# Chemistry at a Helical, Arginine-Rich Surface: Nanobody Substitutions Against an RRXRR Domain Protein

The target was an RRXRR domain-containing protein from Clostridia, and the binder was a nanobody. The site posed a mixed chemical problem: helices there presented greasy side chains such as Trp, Ile and Leu beside charged Arg, Lys and Glu and polar Asn and Gln. A binder had to bury the first kind while answering the second.

Every structure and outcome below came from a prediction model, not from a laboratory measurement.

Target sequence: MKTLKLRFLAAEIELHWWFIRRQRRKGNALLKAGIPRSSPKINKLNRRYSSRCAKVINAQKKYEHVLPLTRG

Starting nanobody: QVQLQESGGGLEQAGDSLRLSCAASGLTFSDYAFGWFRQAPGKEREFVAYIDYNGIFTYYTNSVKGRFTISRDNAKNTVYLQMNSLKPEDTAVYYCARTRERGLPLLPREADYWGQGTQVTVSS

Structure prediction before any mutation:
Amino acid sequence: MKTLKLRFLAAEIELHWWFIRRQRRKGNALLKAGIPRSSPKINKLNRRYSSRCAKVINAQKKYEHVLPLTRG
Amino acid sequence: QVQLQESGGGLEQAGDSLRLSCAASGLTFSDYAFGWFRQAPGKEREFVAYIDYNGIFTYYTNSVKGRFTISRDNAKNTVYLQMNSLKPEDTAVYYCARTRERGLPLLPREADYWGQGTQVTVSS
């Protein structure tokens, strides 16, 4: 059913967004601790962040595909 | 009052490079994330690149990955878009935008302030 599918997709998008915010907090903490932006630790967080963003994009595309096409 | 001002647009040939700048004023620059969006003739405004508050988290639309690099200089209150290996499909008006603190980087509605736009045209 479309309503249940939209609810699951919205929950997935919110979960990914929560993880994105968590990655931001970790990155800020490392910078405050003096870890350089070029460090392997920062690079790893950036890769994780980018991977999560790709998942949000995919979930958002699926959500928009399920929506009625009555709005422009 | 917040103002964003893009510069650096122009006419280029395929394969060329171009650097766009976005100067921000009227805000505490380091508190905000920024993005570049573009709008080609007859198309909707689309996401290009995003950079977070401290410059370590970036994201790019697939069509520009490996060719475009977003960066920021918090001392100069400026966001940059380095565009290498330009293609005719990169032709558009490019907009700098400030994103809301909790916005996803990918949606125009997550931007609360926009620049005026700068035209980039890539021929041949």

Residues are numbered sequentially along each chain, not by an antibody scheme. The starting nanobody had no reliable modelled pose, so its contacts could not be described. Each mutant was compared with the baseline, meaning the best design so far.

## Y50D + F57E

Both substitutions fell in CDR2 of the binder, replacing aromatic Tyr50 and Phe57 with acids. What the old side chains touched was unknown.

Flag on Y50D + F57E: possible affinity loss, by prediction. The mutant had no dependable pose either, so the contacts could not explain the result. Losing two aromatic rings at once may have cost greasy surface. The baseline stayed as it was.

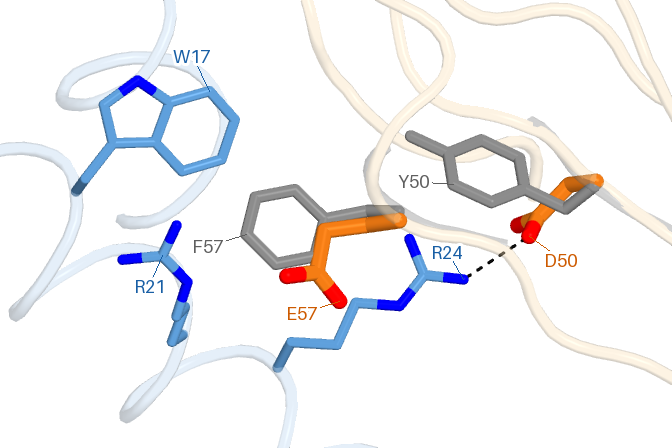
Close-up of Y50D and F57E, with the old side chains in gray, the new ones in orange and target residues Trp17, Arg21 and Arg24 in blue; the old binder is laid onto the new pose. The close-ups each come from a single predicted structure, whose polar contacts are dashed; some don't hold up in repeat predictions, and the text doesn't count them.

## E101R + E110M

These substitutions removed two acids from the binder's CDR3, putting a basic residue at 101 and a greasy one at 110. The old contacts were again unknown.

Model output for E101R + E110M: improved predicted binding to the target. Met110 made slight contact with the target's Val56 and Gln60, while Arg101 held no lasting contact. An uncharged side chain probably suited the spot beside Val56 better than an acid, though the two changes were not separated. This mutant became the baseline.

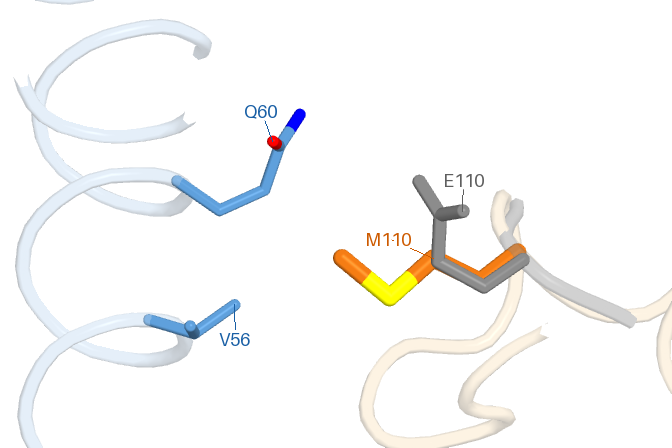
Close-up of E110M with target residues Val56 and Gln60, the old binder laid onto the new pose.

## R109G + M110E

In the baseline, the binder's Arg109 in CDR3 rested against the target's Glu64, and neighboring Met110 lightly touched Val56 and Gln60. The pair removed the first side chain and returned the second to Glu.

Carrying R109G + M110E, the binder was predicted to be impaired in binding relative to the baseline. Neither new residue kept a lasting contact, and the binder's Leu106 lost its place against the target's Val56. Gly109 had no positive charge to offer Glu64, a likely part of the cost. The baseline was kept.

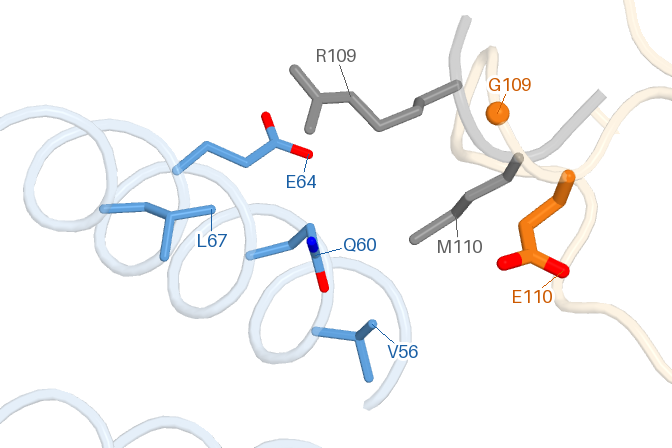
Close-up of R109G and M110E with target residues Val56, Gln60, Glu64 and Leu67.

## Y53W + R109G

The binder's Tyr53, in CDR2, lay against the target's Arg24 and hydrogen-bonded to Asn28. Arg109 again sat at Glu64. One substitution exchanged aromatic rings; the other removed a charged side chain.

Now, when it came to Y53W + R109G, binding to the target was predicted to get worse. No trustworthy pose emerged, so the new contacts were unknown. The missing positive charge opposite Glu64 may have contributed, but the effect of Trp53 could not be isolated. The baseline stood.

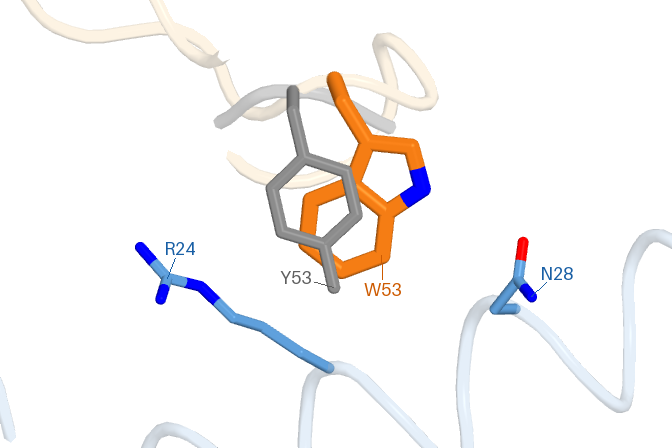
Close-up of Y53W with target residues Arg24 and Asn28.

## D52Q + F57K

The binder's Asp52 formed a salt bridge with the target's Arg24 and a hydrogen bond to Tyr49. Phe57, also in CDR2, nestled among Gln23, Arg24, Gly27, Leu45, Asn46 and Tyr49 of the target.

D52Q + F57K on the binder: predicted binding far down versus the baseline. The modelled pose was no longer reliable. Around Arg24 the pair had removed a negative charge and added a positive one, which probably disfavored binding. The baseline was unchanged.

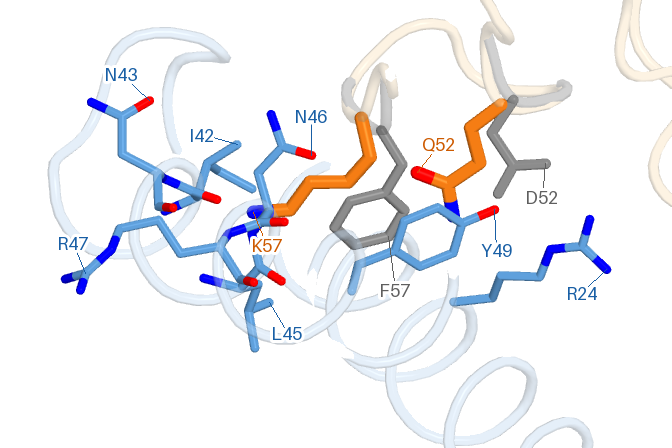
Close-up of D52Q and F57K with target residues Arg24, Ile42, Asn43, Leu45, Asn46, Arg47 and Tyr49, the variant laid onto the earlier design's pose.

## L104Y + R109I

The binder's Leu104, in CDR3, sat against the target's Trp17, Ile20 and Arg24, while Arg109 met Glu64. The mutant gained a polar hydroxyl and a ring at 104 and lost a charge at 109.

On the matter of L104Y + R109I, predicted binding suffered. The model gave no dependable placement. Ile109 could not pair with acidic Glu64, a plausible reason for some of the loss; the share due to Tyr104 was unknown. The baseline remained.

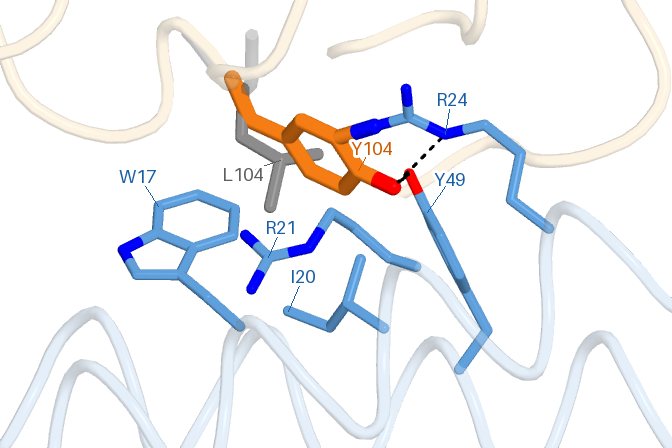
Close-up of L104Y with target residues Trp17, Ile20, Arg21, Arg24 and Tyr49.

## A33G + T58N

The binder's Ala33, in CDR1, had no lasting target contact. Thr58, in CDR2, used its backbone to hydrogen-bond to the target's Asn46 and Ser50.

Flag on A33G + T58N: possible large affinity gain, by prediction. Asn58 kept the backbone bond to Asn46 and added one from its side chain, though the bond to Ser50 disappeared. Tyr50 also lost its hydrogen bonds to Arg24 and Tyr49. The amide of Asn58 probably suited polar Asn46, but the contacts did not show what Gly33 contributed, and the pair was never split. It became the new baseline.

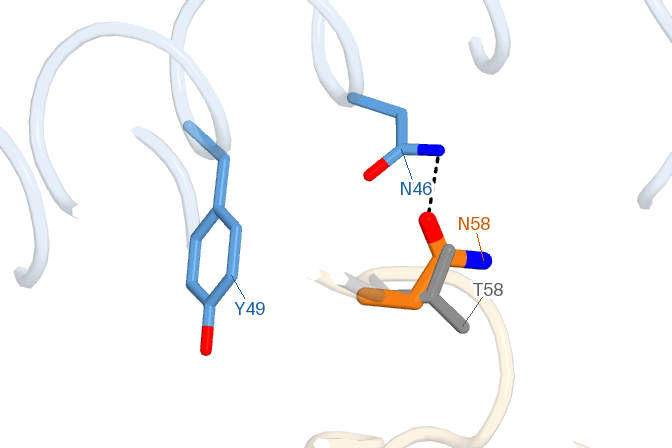
Close-up of T58N with target residues Asn46 and Tyr49.

## D52M + N58L

Two polar CDR2 residues of the binder became greasy. Asp52 had paired with the target's Arg24 and bonded to Tyr49; Asn58 had held Asn46 through both backbone and side chain.

Model output for D52M + N58L: severely impaired predicted binding to the target. The pose could no longer be trusted. Neither Met nor Leu has a side chain that can replace the lost charge or hydrogen bonds, which probably mattered here. The baseline was retained.

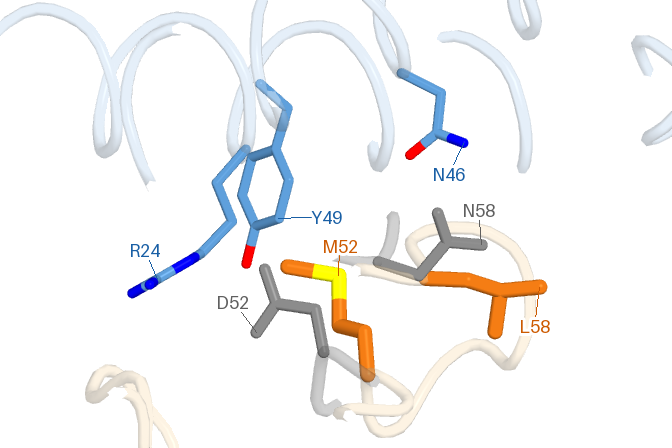
Close-up of D52M and N58L with target residues Arg24, Asn46 and Tyr49.

## I56R + L107Y

The binder's Ile56, in CDR2, was set against the target's Gly27, Leu31, Arg37 and Ile42. Leu107, in CDR3, lay along Gln60 and Lys61.

Carrying I56R + L107Y, the binder was predicted to be greatly impaired in binding relative to the baseline. The pose was unreliable. Arg56 brought a positive charge to a partly greasy spot that already contained the target's Arg37, a likely source of trouble. The role of Tyr107 was not separable. The baseline held.

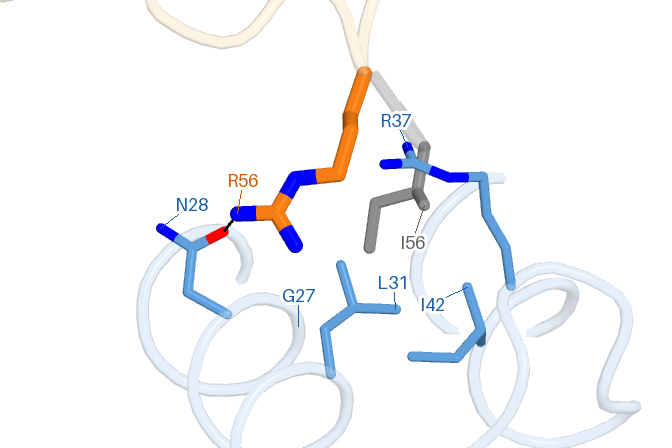
Close-up of I56R with target residues Gly27, Asn28, Leu31, Arg37 and Ile42.

## Y53T + R109S

The binder's Tyr53 still rested on the target's Arg24 and bonded to Asn28, and Arg109 now formed a salt bridge with Glu64. Both substitutions brought in small, neutral, polar side chains.

Now, when it came to Y53T + R109S, predicted binding got worse. Thr53 only grazed Arg24, and Ser109 kept a hydrogen bond to Glu64 but no salt bridge. Asn54 gained a bond to Asn28, yet Gly103 lost its backbone bond to Arg24. Smaller side chains with less contact and no charge probably explained part of the drop. The baseline was unaltered.

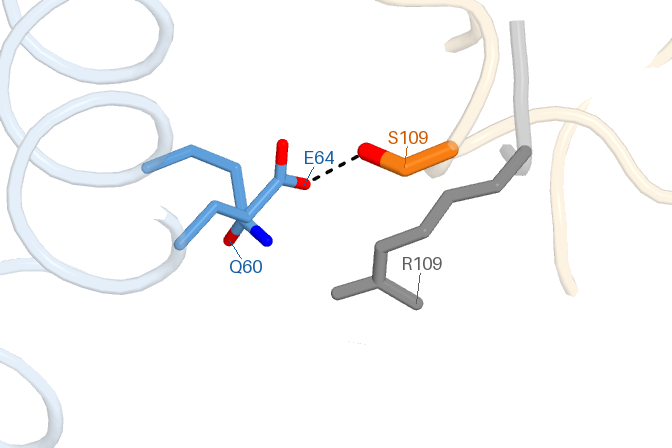
Close-up of R109S with target residues Gln60 and Glu64.

## F57R + L106E

The binder's Phe57 filled the same pocket lined by the target's Gln23, Arg24, Gly27, Leu45, Asn46 and Tyr49. Leu106, in CDR3, lay against Cys53 and Ile57. Each greasy residue became a charged one.

F57R + L106E on the binder: predicted binding far down versus the baseline. No reliable pose remained. Charges at two largely greasy contacts were probably costly, although the mutant could not show which one cost more. The baseline carried on.

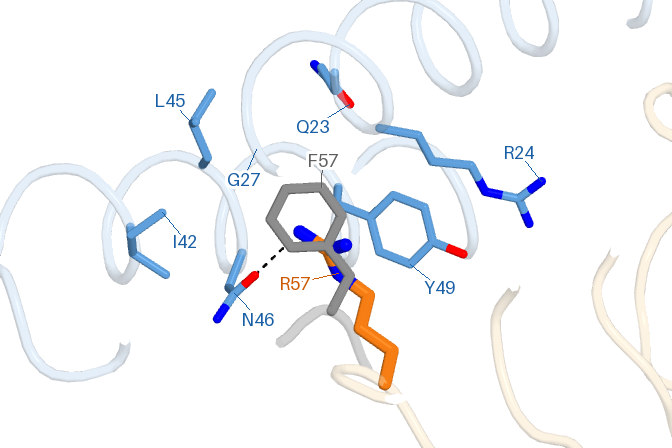
Close-up of F57R with target residues Gln23, Arg24, Gly27, Ile42, Leu45, Asn46 and Tyr49.

## Y50D + N54Q

The binder's Tyr50 made only light contact with the target's Arg24 and Tyr49. Asn54, also in CDR2, hydrogen-bonded to Arg37 through its backbone.

On the matter of Y50D + N54Q, predicted binding suffered badly. Asp50 grazed Tyr49, and Gln54 kept the backbone bond. The larger change was at Asp52, which lost its salt bridge to Arg24 and its contacts with Tyr49. A second acid nearby may have disturbed that pairing, but N54Q was not ruled out. The baseline stayed in place.

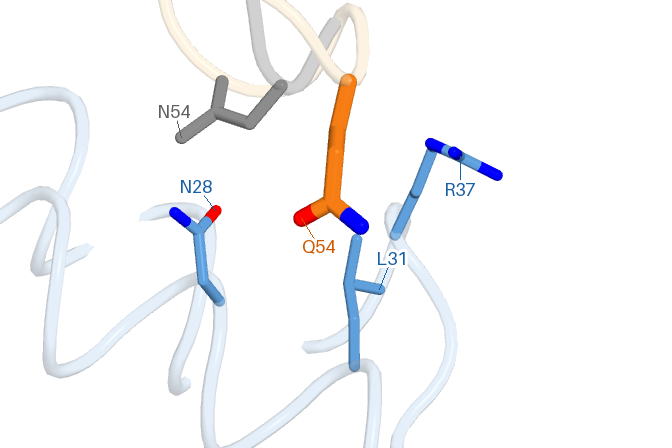
Close-up of N54Q with target residues Asn28, Leu31 and Arg37.

## Y50M

This single substitution tested position 50 alone. The binder's Tyr50 still had only slight contact with the target's Arg24 and Tyr49.

Flag on Y50M: possible affinity gain, by prediction. Met50 touched Tyr49 lightly and no longer met Arg24. Elsewhere, Asn54 gained a hydrogen bond to Asn28, and Leu104 came to rest against Tyr49. An uncharged, greasy side chain seemed to suit this spot, but its own contacts were too slight to explain the gain fully. The mutant became the baseline.

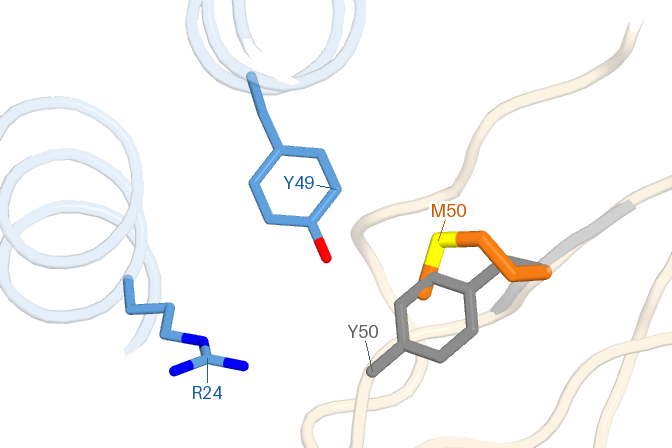
Close-up of Y50M with target residues Arg24 and Tyr49.

## F57V

Here the binder's Phe57, with its six target neighbors, was changed alone to a smaller greasy residue.

Model output for F57V: strongly impaired predicted binding to the target. Val57 touched only Tyr49, and Asn58 lost its side-chain bond to Asn46. New contacts from Gly55 to Arg37 and from Arg109 to Leu69 did not compensate. Val kept the greasy character but lacked the size and aromatic ring, the likely reason for the loss. The baseline was kept.

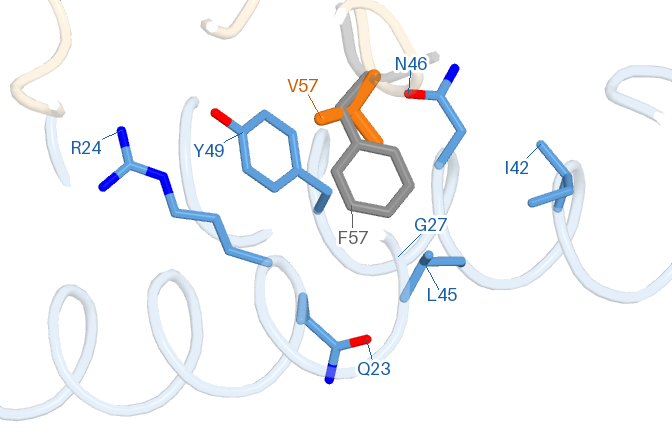
Close-up of F57V with target residues Gln23, Arg24, Gly27, Ile42, Leu45, Asn46 and Tyr49.

## I56V + Y59K

The binder's Ile56 covered the target's Gly27, Leu31, Arg37 and Ile42. Tyr59, at the end of the same CDR2 stretch, lay against Ser50, Cys53, Ala54 and Ile57.

Carrying I56V + Y59K, the binder was predicted to be much impaired in binding relative to the baseline. Val56 kept Leu31 and Arg37; Lys59 lost Ile57; and Leu104 lost Tyr49. Exchanging an aromatic ring for a charged chain beside Ile57 was a plausible cause, but this mutant alone could not assign it. The baseline remained.

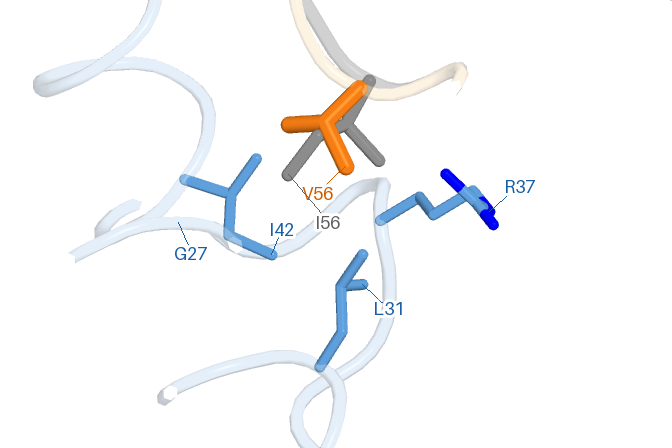
Close-up of I56V with target residues Gly27, Leu31, Arg37 and Ile42.

## I56V

The same trim at the binder's position 56 was then made alone, against the same four target neighbors.

Now, when it came to I56V, predicted binding stayed about where it was. Val56 still met Arg37 and Ile42, while Asn54 lost its bond to Asn28. Val is only slightly smaller than Ile and equally uncharged, which probably explained the tolerance. It also shifted suspicion for the previous loss toward Y59K. The baseline kept Ile56.

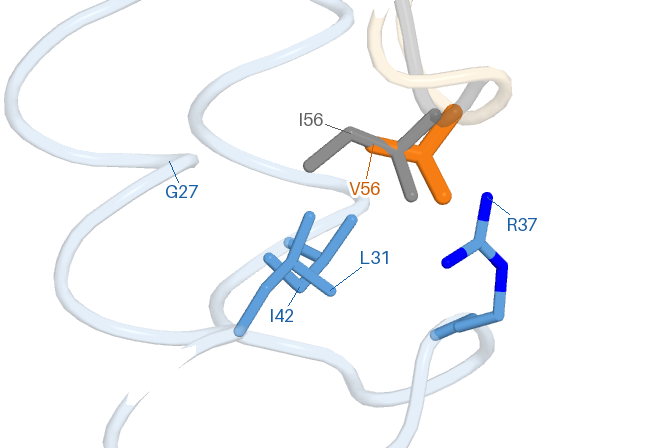
Close-up of the single substitution I56V with target residues Gly27, Leu31, Arg37 and Ile42.

## I56V + G103Y

The trim at 56 returned with a change in CDR3, where the binder's Gly103 hydrogen-bonded to the target's Arg24 through its backbone.

I56V + G103Y on the binder: predicted binding down versus the baseline. Val56 again met Arg37 and Ile42. Tyr103 lay against Trp17, but the backbone bond to Arg24 was gone. Since I56V alone had been nearly neutral, the bulkier residue at 103 was the likelier cause. The baseline was not replaced.

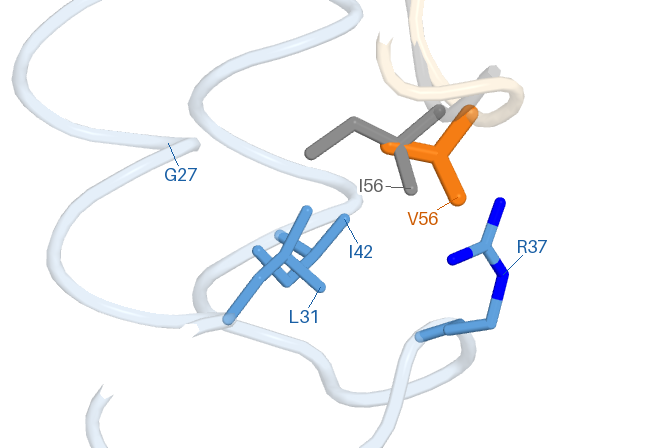
Close-up of I56V, from the mutant that also carried G103Y, with target residues Gly27, Leu31, Arg37 and Ile42.

## The final design

The best design overall was the Y50M mutant, which carried E101R, E110M, A33G, T58N and Y50M together. It was predicted to bind far better than the starting nanobody, with a confident modelled interface.

Final nanobody: QVQLQESGGGLEQAGDSLRLSCAASGLTFSDYGFGWFRQAPGKEREFVAMIDYNGIFNYYTNSVKGRFTISRDNAKNTVYLQMNSLKPEDTAVYYCARTRRRGLPLLPRMADYWGQGTQVTVSS

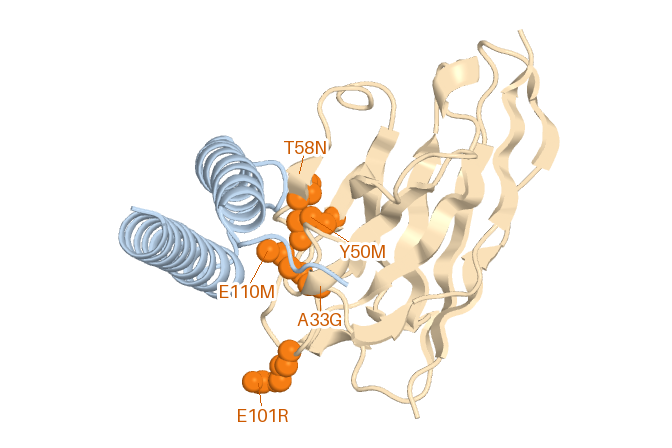
The whole final complex, with the target in pale blue, the binder in pale orange and the side chains that differ from the start as orange spheres.

## What this target wants from a binder

The predictions favored a CDR2 that combined greasy and polar contacts. Phe57 was the clearest requirement: even Val, tested alone, was far worse, and the mutants with Glu, Lys or Arg there also lost ground. Position 56 wanted a greasy, branched side chain, with Ile and Val nearly equivalent; the mutant with Arg there fared far worse. Tyr59 appeared preferable to Lys.

Around these, polar partners mattered. Asp52 answered the target's Arg24, and both mutants that neutralized it fell far behind, though each carried a second change. Asn58 matched the target's Asn46. Tyr53 looked worth keeping, but its substitutions always came with a change at 109. Position 50 favored Met over Tyr, and both mutants with Asp there did worse.

In CDR3, Leu104, Leu106 and Leu107 supplied greasy contacts, and the mutants that altered them all lost predicted binding, always alongside another change. Arg109 faced the target's Glu64; Gly, Ile and Ser there each accompanied a loss, again never alone. Gly103 was best left small, and Met110 seemed preferable to Glu.

The predictions therefore advised against charges in the greasy contacts, against extra positive charge near the target's Arg24 and Arg37, and against giving up the acid at 52 or the base at 109. Arg101 and Gly33 came with gains but showed no lasting contacts, so their roles remained open.